# Antibody Fv edits against a Sophophora Kazal-like protein

The target is a Kazal-like domain-containing protein from Sophophora, and the sequence used may represent just one domain of it. The site combines an extended stretch of loop and short strand, a lysine-bearing strand, and one face of a helix.

Target sequence: MHMLLNVLLVSLVLGQVSARCPERCPDTEEVVWARSPFCNAYRNKCYFDKAKCQNPELTITSKFECQKYCATSCGAVYQPTGGIYNGVLKKFSNECEKLAHSCITGETFVDI

Starting antibody Fv: VH: DVQLQESGPGLVKPSQSLSLTCTVTGYSIDSDYNSNWIRQFPGNELEWMGYITYFGRTYYNPSLKSRISITRDTSKNQFFLQLNPVTTEDTATYYCARDYFLELDDGYWGQGTLVTVSA VL: DIKMTQSPSLMSASPGEKVTMTCSASSSVKYFYWYQQKPRSSPKPWIYLASNLASGVPARFSGSGSGTSYSLTISSMEAEDAATYYCQQDSSSSMTFGAGTKLEIK

Modelled complex:
């Protein structure tokens, strides 16, 4: 039992070094609501999986419960990001503002 | 119809403060639009100065960060530029502009106001 | 900051001529735009994200490029196209503009 667990732990560490997060996601709108601790809306499961790869604490929840925890302030770092929603291009001052907007409105953007 | 209009003194002395107002009609500045200040120098060079977001957060050009302040009054649908202190190098035409990057619009810039900084 | 260099600073074209102007950046840019400005008027958004025409821009205009090298092309010059064209980048910390290309009709 100890030997098997140790082999598994070593394999997981080595496998983690070679594992990859999704690079591209489909455009389908099947919104996933998740938080850790702030709520974010993700366009679909692929976008959620991408985010969870960077933040393993991210947990799926309902829209109603999640939206109680939308971020209300972001750092004043200008690193513009953008996306398309219903054919409309929007730019945000940084990723935090983009995610906060998506949380508040339920609008989820296709990456450009 | 969407309109932005700049107003303020056309002449300011060096070491004093430049204060400009942008008056907005046709949309609300606390909706989905950022409120920008851009200036154009006498040699036609354009400089983005900064903006205030529809929820009140500010982002400034690092070259101006120690001297610039952008504020707003949503009840009057106005936003403001303050640049302090100014030098003769701040002589320019000052524009206010909405999210000049939205593809559905022809661009929403004010007509511009010339500010001369002179002793 | 990323320095934007436009070339040429001044050019002329006859009606019907193909026009091409360029803009280069000192390092790779994330978002790239073109603006048109006529005398006594504010700049107008013209081409966004390097290649997409803004609302109301004639189809004879096109934009191309990536990384550090961008161009604006008019397939067939018309008198109303005489203006100054500015490129602009938006990548981090600040937005910067080129010095402009003035396009005149012959």
């Amino acid at each position: 039992m100890h030997m098997l667990l140790n082999v598994l732990l070593v394999s997981l560490v080595l496998g983690q070094v070679s594992a990859r997060c999704p690079e591209r996601c489909p455009d389908t709108e099947e919104v996933v609501w998740a938080r850790s601790p702030f709520c974010n809306a993700y366009r679909n499961k692929c976008y959620f999986d991408k985010a969870k790869c960077q933040n393993p604490e991210l947990t799926i929840t309902s829209k109603f419960e999640c939206q109680k925890y939308c971020a209300t302030s972001c750092g004043a770092v200008y690193q513009p990001t953008g996306g398309i929603y219903n054919g409309v291009l929007k730019k945000f001052s940084n990723e935090c503002e983009k995610l906060a907007h998506s949380c508040i409105t339920g609008e989820t953007f296709v990456d450009i | 119809d969407v309109q932005l209009q700049e107003s303020g003194p056309g002449l300011v002395k060096p070491s004093q403060s430049l204060s400009l107002t942008c008056t907005v009609t046709g949309y609300s500045i606390d909706s989905d639009y950022n409120s920008n200040w851009i200036r154009q120098f006498p040699g036609n060079e354009l400089e983005w100065m900064g903006y205030i977001t529809y929820f009140g957060r500010t982002y400034y050009n690092p070259s101006l960060k120690s001297r610039i302040s952008i504020t707003r009054d949503t009840s009057k649908n106005q936003f403001f530029l303050q640049l302090n202190p100014v030098t003769t190098e701040d002589t320019a035409t000052y524009y206010c502009a909405r999210d000049y990057f939205l593809e559905l619009d022809d661009g929403y810039w004010g007509q511009g106001t010339l500010v001369t900084v002179s002793a | 900051d990323i320095k934007m260099t436009q070339s040429p600073s001044l050019m002329s074209a006859s009606p019907g001529e193909k026009v091409t102007m360029t803009c280069s950046a000192s390092s790779s840019v994330k978002y790239f735009y073109w603006y048109q400005q006529k005398p006594r008027s504010s700049p107008k958004p013209w081409i966004y994200l390097a290649s997409n025409l803004a609302s109301g821009v004639p189809a004879r205009f096109s934009g191309s490029g990536s990384g550090t090298s961008y161009s604006l092309t008019i397939s067939s010059m018309e008198a109303e196209d005489a203006a100054t064209y500015y490129c602009q980048q938006d990548s981090s910390s600040s937005m910067t503009f080129g010095a402009g290309t003035k396009l005149e009709i012959k």

Binder residues are always labelled heavy or light, and all others belong to the target. Numbering is sequential along each chain and follows no antibody scheme. Every structure and every shift in binding described here is computed, and none has been checked by experiment. Each step is compared with the reference, meaning the best design up to that point.

## Step 1: heavy F101L

Heavy F101, in CDR-H3, rests against target L89 and K91. Binding-wise, the F101L variant is predicted to be severely impaired. It cannot be placed reliably on the target, so its contacts are unknown. In this background the smaller leucine may not replace the ring's packing, and the edit is dropped.

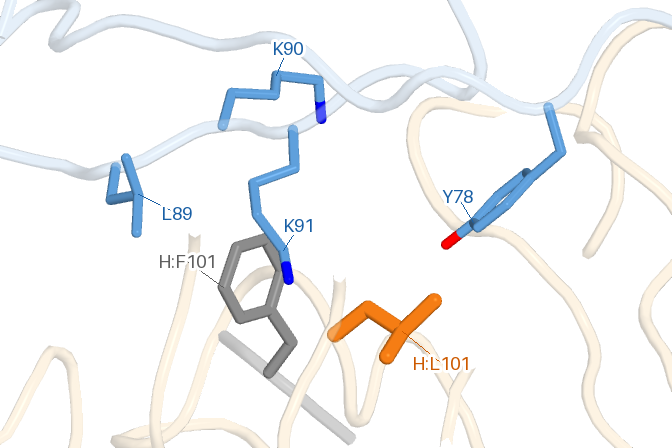
Heavy F101L near target Y78, L89, K90 and K91, with the old side chain in gray, the new one in orange and target residues in blue. The close-ups each come from a single predicted structure, whose polar contacts are dashed; the text counts only contacts that most of the models share.

## Step 2: heavy T53R/light S93R

Heavy T53, in CDR-H2, only grazes target S93 and E97, while light S93, in CDR-L3, makes a backbone-to-backbone hydrogen bond with target Y78. With both arginines in place, the binder is predicted to underperform the reference. No dependable pose emerges. Long, charged side chains may crowd these spots, but neither edit can be blamed individually, and neither is kept.

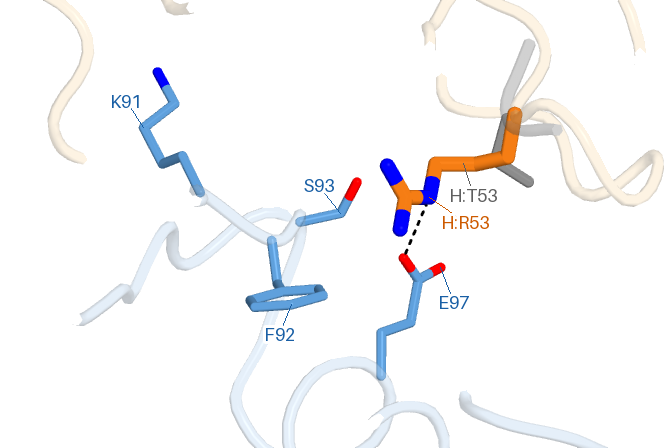
Heavy T53R with target K91, F92, S93 and E97.

## Step 3: light K30S

Light K30, in CDR-L1, hydrogen-bonds to the backbone of target P80. K30S: a much worse binder, by prediction. The variant's position on the target is uncertain. Serine is probably too short to bridge the distance that lysine spans, and the lysine stays.

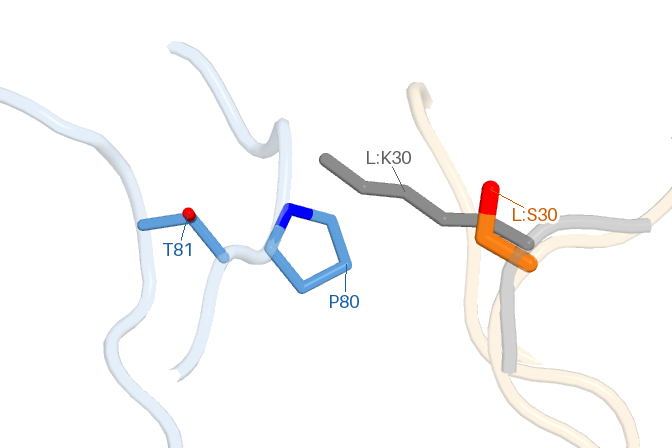
Light K30S beside target P80 and T81.

## Step 4: heavy Y59D

Heavy Y59, in CDR-H2, lies against target A76, V77, Y78, S93 and E97, and hydrogen-bonds to N94 and E97. Once Y59D is introduced, the modelled interaction weakens sharply. There is no trustworthy pose to inspect. Aspartate gives up the ring's broad surface and would bring a negative charge near target E97, both plausible costs. The edit is discarded.

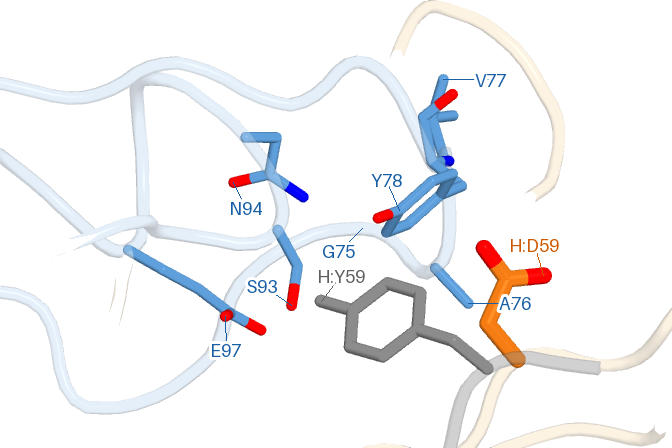
Heavy Y59D, with the variant laid onto the earlier design's pose, among target G75, A76, V77, Y78, S93, N94 and E97.

## Step 5: heavy Y51F/R57W

Both positions are in CDR-H2. Heavy Y51 leans on target Y78 and hydrogen-bonds to target S93. Heavy R57 runs along target S73 and C74, bonding to the C74 backbone. In predicted binding, the Y51F/R57W variant is impaired, and its placement is unresolved. Phenylalanine lacks the hydroxyl and tryptophan is bulky and rigid, so either could disrupt polar contacts. Both edits are dropped.

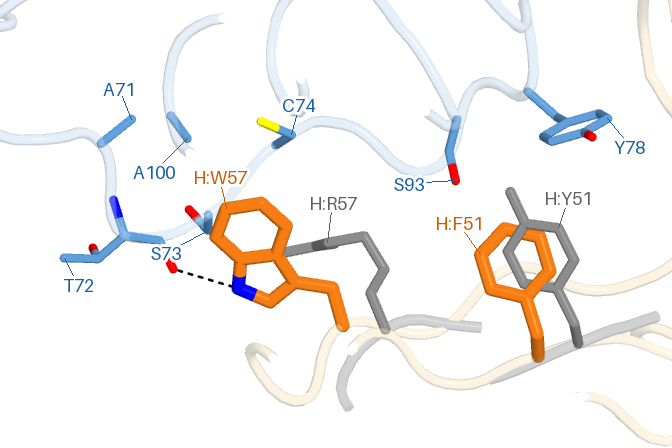
Heavy Y51F/R57W with target A71, T72, S73, C74, Y78, S93 and A100.

## Step 6: heavy F55N

Heavy F55, in CDR-H2, holds its ring against target E97. With F55N in place, the binder is expected to outbind the reference, and it becomes the new one.

The asparagine hardly reaches E97. Heavy R57 now lies against that glutamate and heavy L102 meets target K90, while packing is lost between heavy R57 and C74 and between heavy Y59 and E97. Removing the ring may give a polar partner better access to the acid.

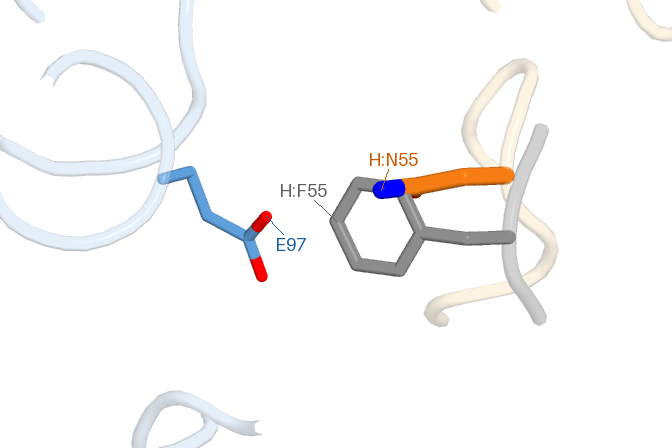
Heavy F55N next to target E97.

## Step 7: heavy L102R

Heavy L102, in CDR-H3, sits against target K90. L102R: a far worse binder in the prediction. The model settles on no convincing pose. Repulsion from target K90 and K91 is possible in this background, though that is only an inference. Leucine is retained.

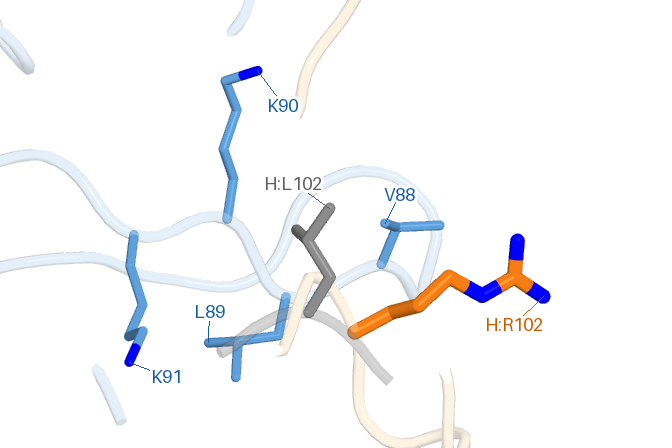
Heavy L102R near target V88, L89, K90 and K91.

## Step 8: heavy N55L/R57N

Heavy N55 only brushes target E97. In the current reference, heavy R57 bonds to the T72 backbone, touches S73 and E97, and forms a salt bridge with E97. Once N55L/R57N is introduced, the computed interaction strengthens, and both edits are carried forward.

Heavy L55 nestles against target T72 and I104. Heavy N57 hydrogen-bonds to E97 and the backbones of T72 and C74, and lies against S73, C74 and E97. Heavy Y59 gains a bond to the G75 backbone and regains its packing with E97, while light Y31 trades target T81 for K91.

Leucine seems to find a nonpolar patch, and a compact amide, able to both donate and accept hydrogen bonds, suits exposed backbone. The credit cannot be divided between the two edits.

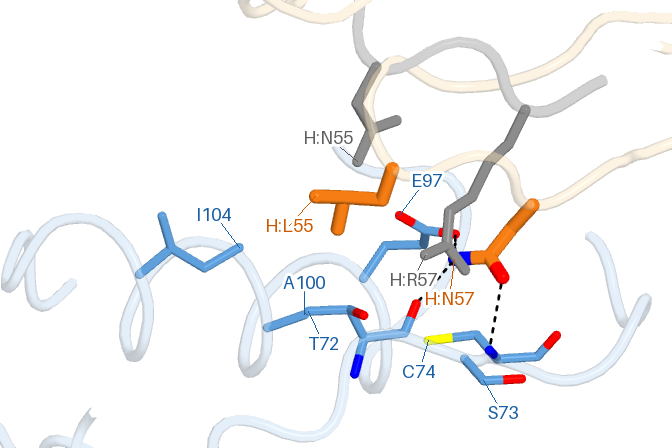
Heavy N55L/R57N with target T72, S73, C74, E97, A100 and I104.

## Step 9: heavy L102R

Heavy L102 now rests against target K91. Binding-wise, this L102R variant is predicted to be essentially unchanged, and it is not adopted. The arginine skims target V88, L89 and K90, and heavy N57 loses touch with S73.

The contrast with step 7 means that charge repulsion cannot be a general rule here. The remodelled CDR-H2 may anchor the binder well enough to tolerate the arginine.

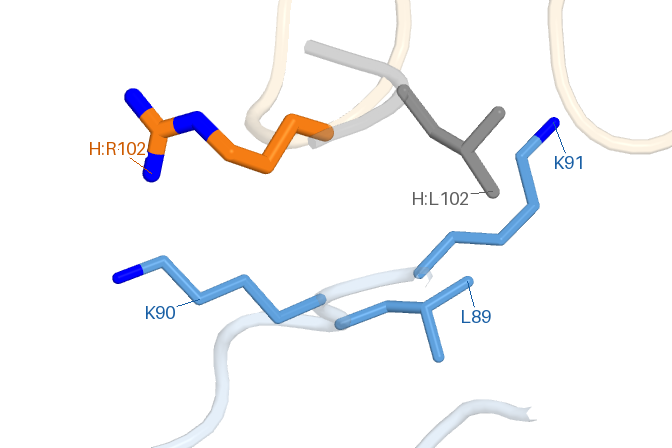
Heavy L102R beside target L89, K90 and K91.

## Step 10: heavy S35W

Heavy S35, in CDR-H1, has no consistent contact with the target. With S35W in place, the binder is predicted to outbind the reference and replaces it. The tryptophan has no lasting target contact either, so the interface does not explain the gain. It might fill space within the antibody and steady nearby loops.

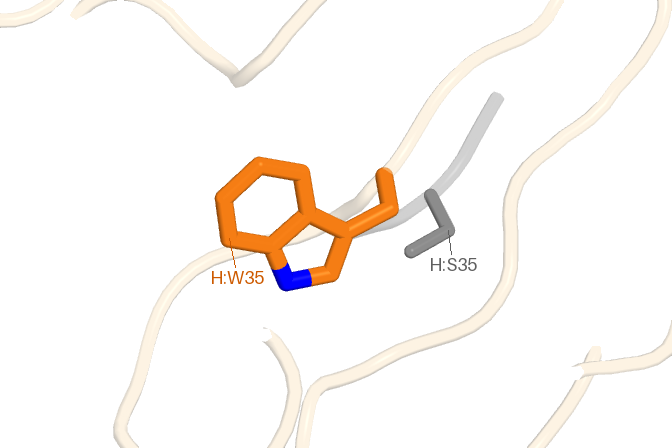
Heavy S35W, with no target residue close enough to be drawn.

## Step 11: light L49T

Light L49, in CDR-L2, lies against target L89. L49T: no real change in predicted binding. Threonine keeps only a glancing touch with L89, which suggests that this hydrophobic contact contributes little. The reference keeps its leucine.

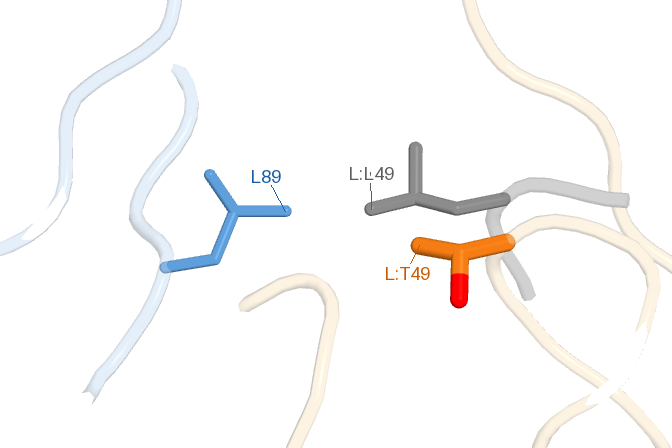
Light L49T next to target L89.

## Step 12: heavy T53S/L55Y

Heavy T53 lightly touches target S93 and E97, and heavy L55 sits against T72 and I104. Once T53S/L55Y is introduced, the predicted interaction weakens greatly, and the pair is rejected.

Heavy S53 just reaches E97, and heavy Y55 lies against A100 instead of the leucine's patch. Heavy N57 loses its T72 backbone bond and its packing with S73 and C74. A ring at heavy 55 may displace this neighbour, which fits the gain from removing phenylalanine in step 6, but T53S could also contribute.

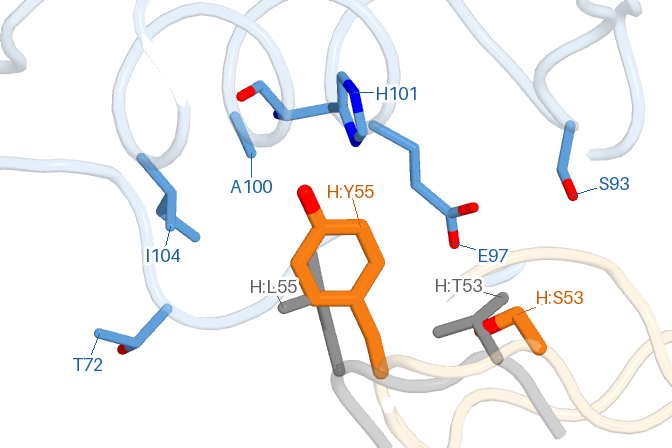
Heavy T53S/L55Y with target T72, S93, E97, A100, H101 and I104.

## Step 13: heavy D32A

Heavy D32, in CDR-H1, forms a salt bridge with target K90. In modelled binding, the D32A variant is badly impaired. Alanine makes no steady target contact, and the backbone bond between light S93 and target Y78 also disappears. The salt bridge probably helps set the whole binder's orientation, and the aspartate stays.

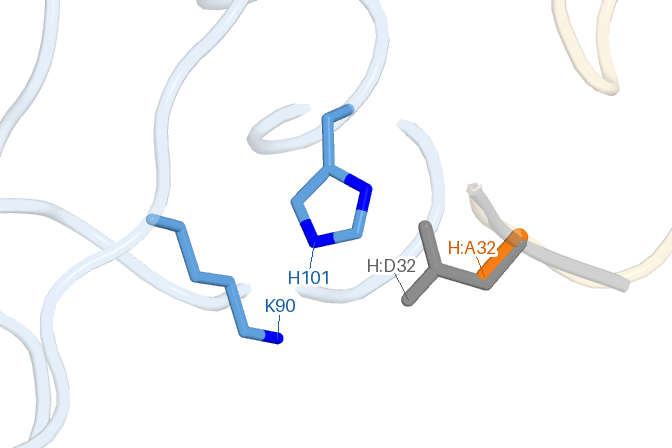
Heavy D32A near target K90 and H101.

## Step 14: heavy F101L

In this reference, heavy F101 rests against target K91 but no longer L89. With F101L in place, the binder is expected to roughly match the reference, which stands. Leucine preserves the K91 contact. Unlike in step 1, the ring seems dispensable, perhaps because it now covers less of the target or because the other edits supply enough support.

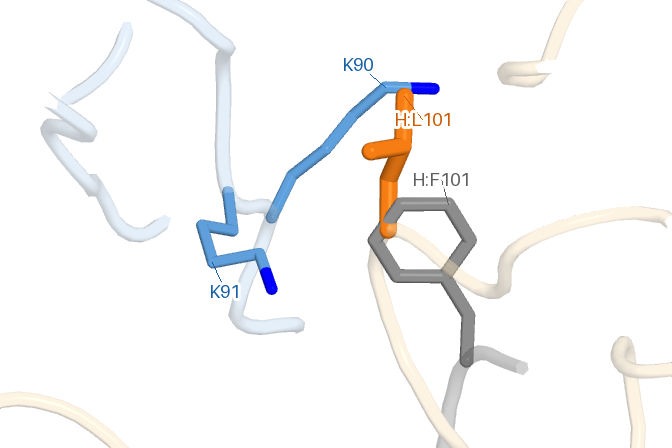
Heavy F101L, with the old binder laid onto the new pose, beside target K90 and K91.

## Step 15: heavy Y59M

Heavy Y59 lies against target A76, V77, Y78, S93 and E97, and hydrogen-bonds to N94, E97 and the G75 backbone. Y59M: a much worse binder, as computed, and it is not kept.

Methionine still touches A76, V77 and Y78 but makes none of those hydrogen bonds. Heavy Y51 loses its packing with target Y78 and S93, and light Y31 loses its bond to the G82 backbone. Together with step 4, this suggests that the position needs tyrosine's combination of ring and polar groups.

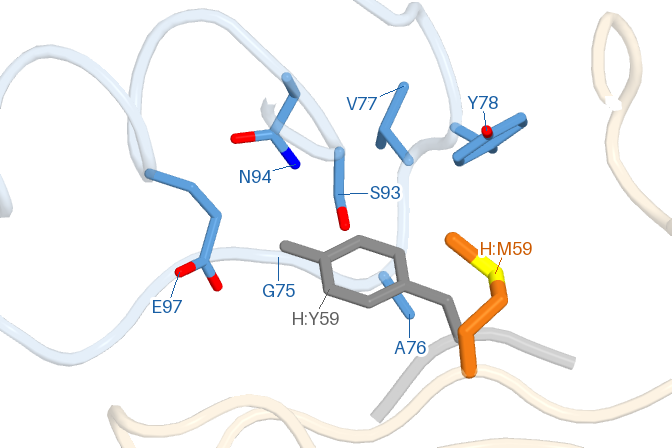
Heavy Y59M among target G75, A76, V77, Y78, S93, N94 and E97.

## The resulting design

The best design is the reference from step 10, which carries heavy S35W/F55L/R57N. It is predicted to bind far better than the start, with moderate confidence in the modelled interface.

Final sequence: VH: DVQLQESGPGLVKPSQSLSLTCTVTGYSIDSDYNWNWIRQFPGNELEWMGYITYLGNTYYNPSLKSRISITRDTSKNQFFLQLNPVTTEDTATYYCARDYFLELDDGYWGQGTLVTVSA VL: DIKMTQSPSLMSASPGEKVTMTCSASSSVKYFYWYQQKPRSSPKPWIYLASNLASGVPARFSGSGSGTSYSLTISSMEAEDAATYYCQQDSSSSMTFGAGTKLEIK

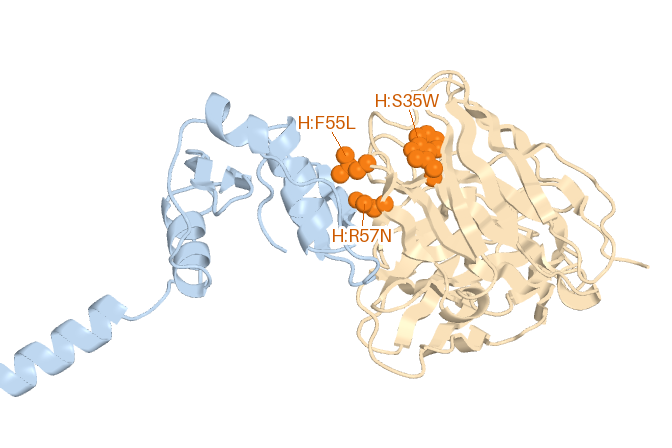
The whole final complex, with the target in pale blue, the binder in pale orange and the side chains that differ from the start as orange spheres.

## What the target wants

The predictions favor tyrosine at heavy 59, spanning target G75 to Y78 and reaching N94 and E97. They also favor an acid at heavy 32 opposite K90 and a long hydrogen-bond donor at light 30 for the P80 backbone. Leucine at heavy 55, facing T72 and I104, does well together with asparagine at heavy 57, facing the loop backbone and E97. Tryptophan at heavy 35 appears to help indirectly.

Target Y78 and K91 are held by heavy Y51 and light Y31, D90 and S93 between them, and heavy Y54 bonds to H101, although none of these binder residues is tested alone. Light 49 tolerates threonine, while heavy 101 and 102 accept their substitutions only in the later backgrounds.

The predictions argue against replacing heavy Y59, shortening heavy D32 or light K30, and placing an aromatic ring at heavy 55. The pairs heavy T53R/light S93R and heavy Y51F/R57W are also disfavored.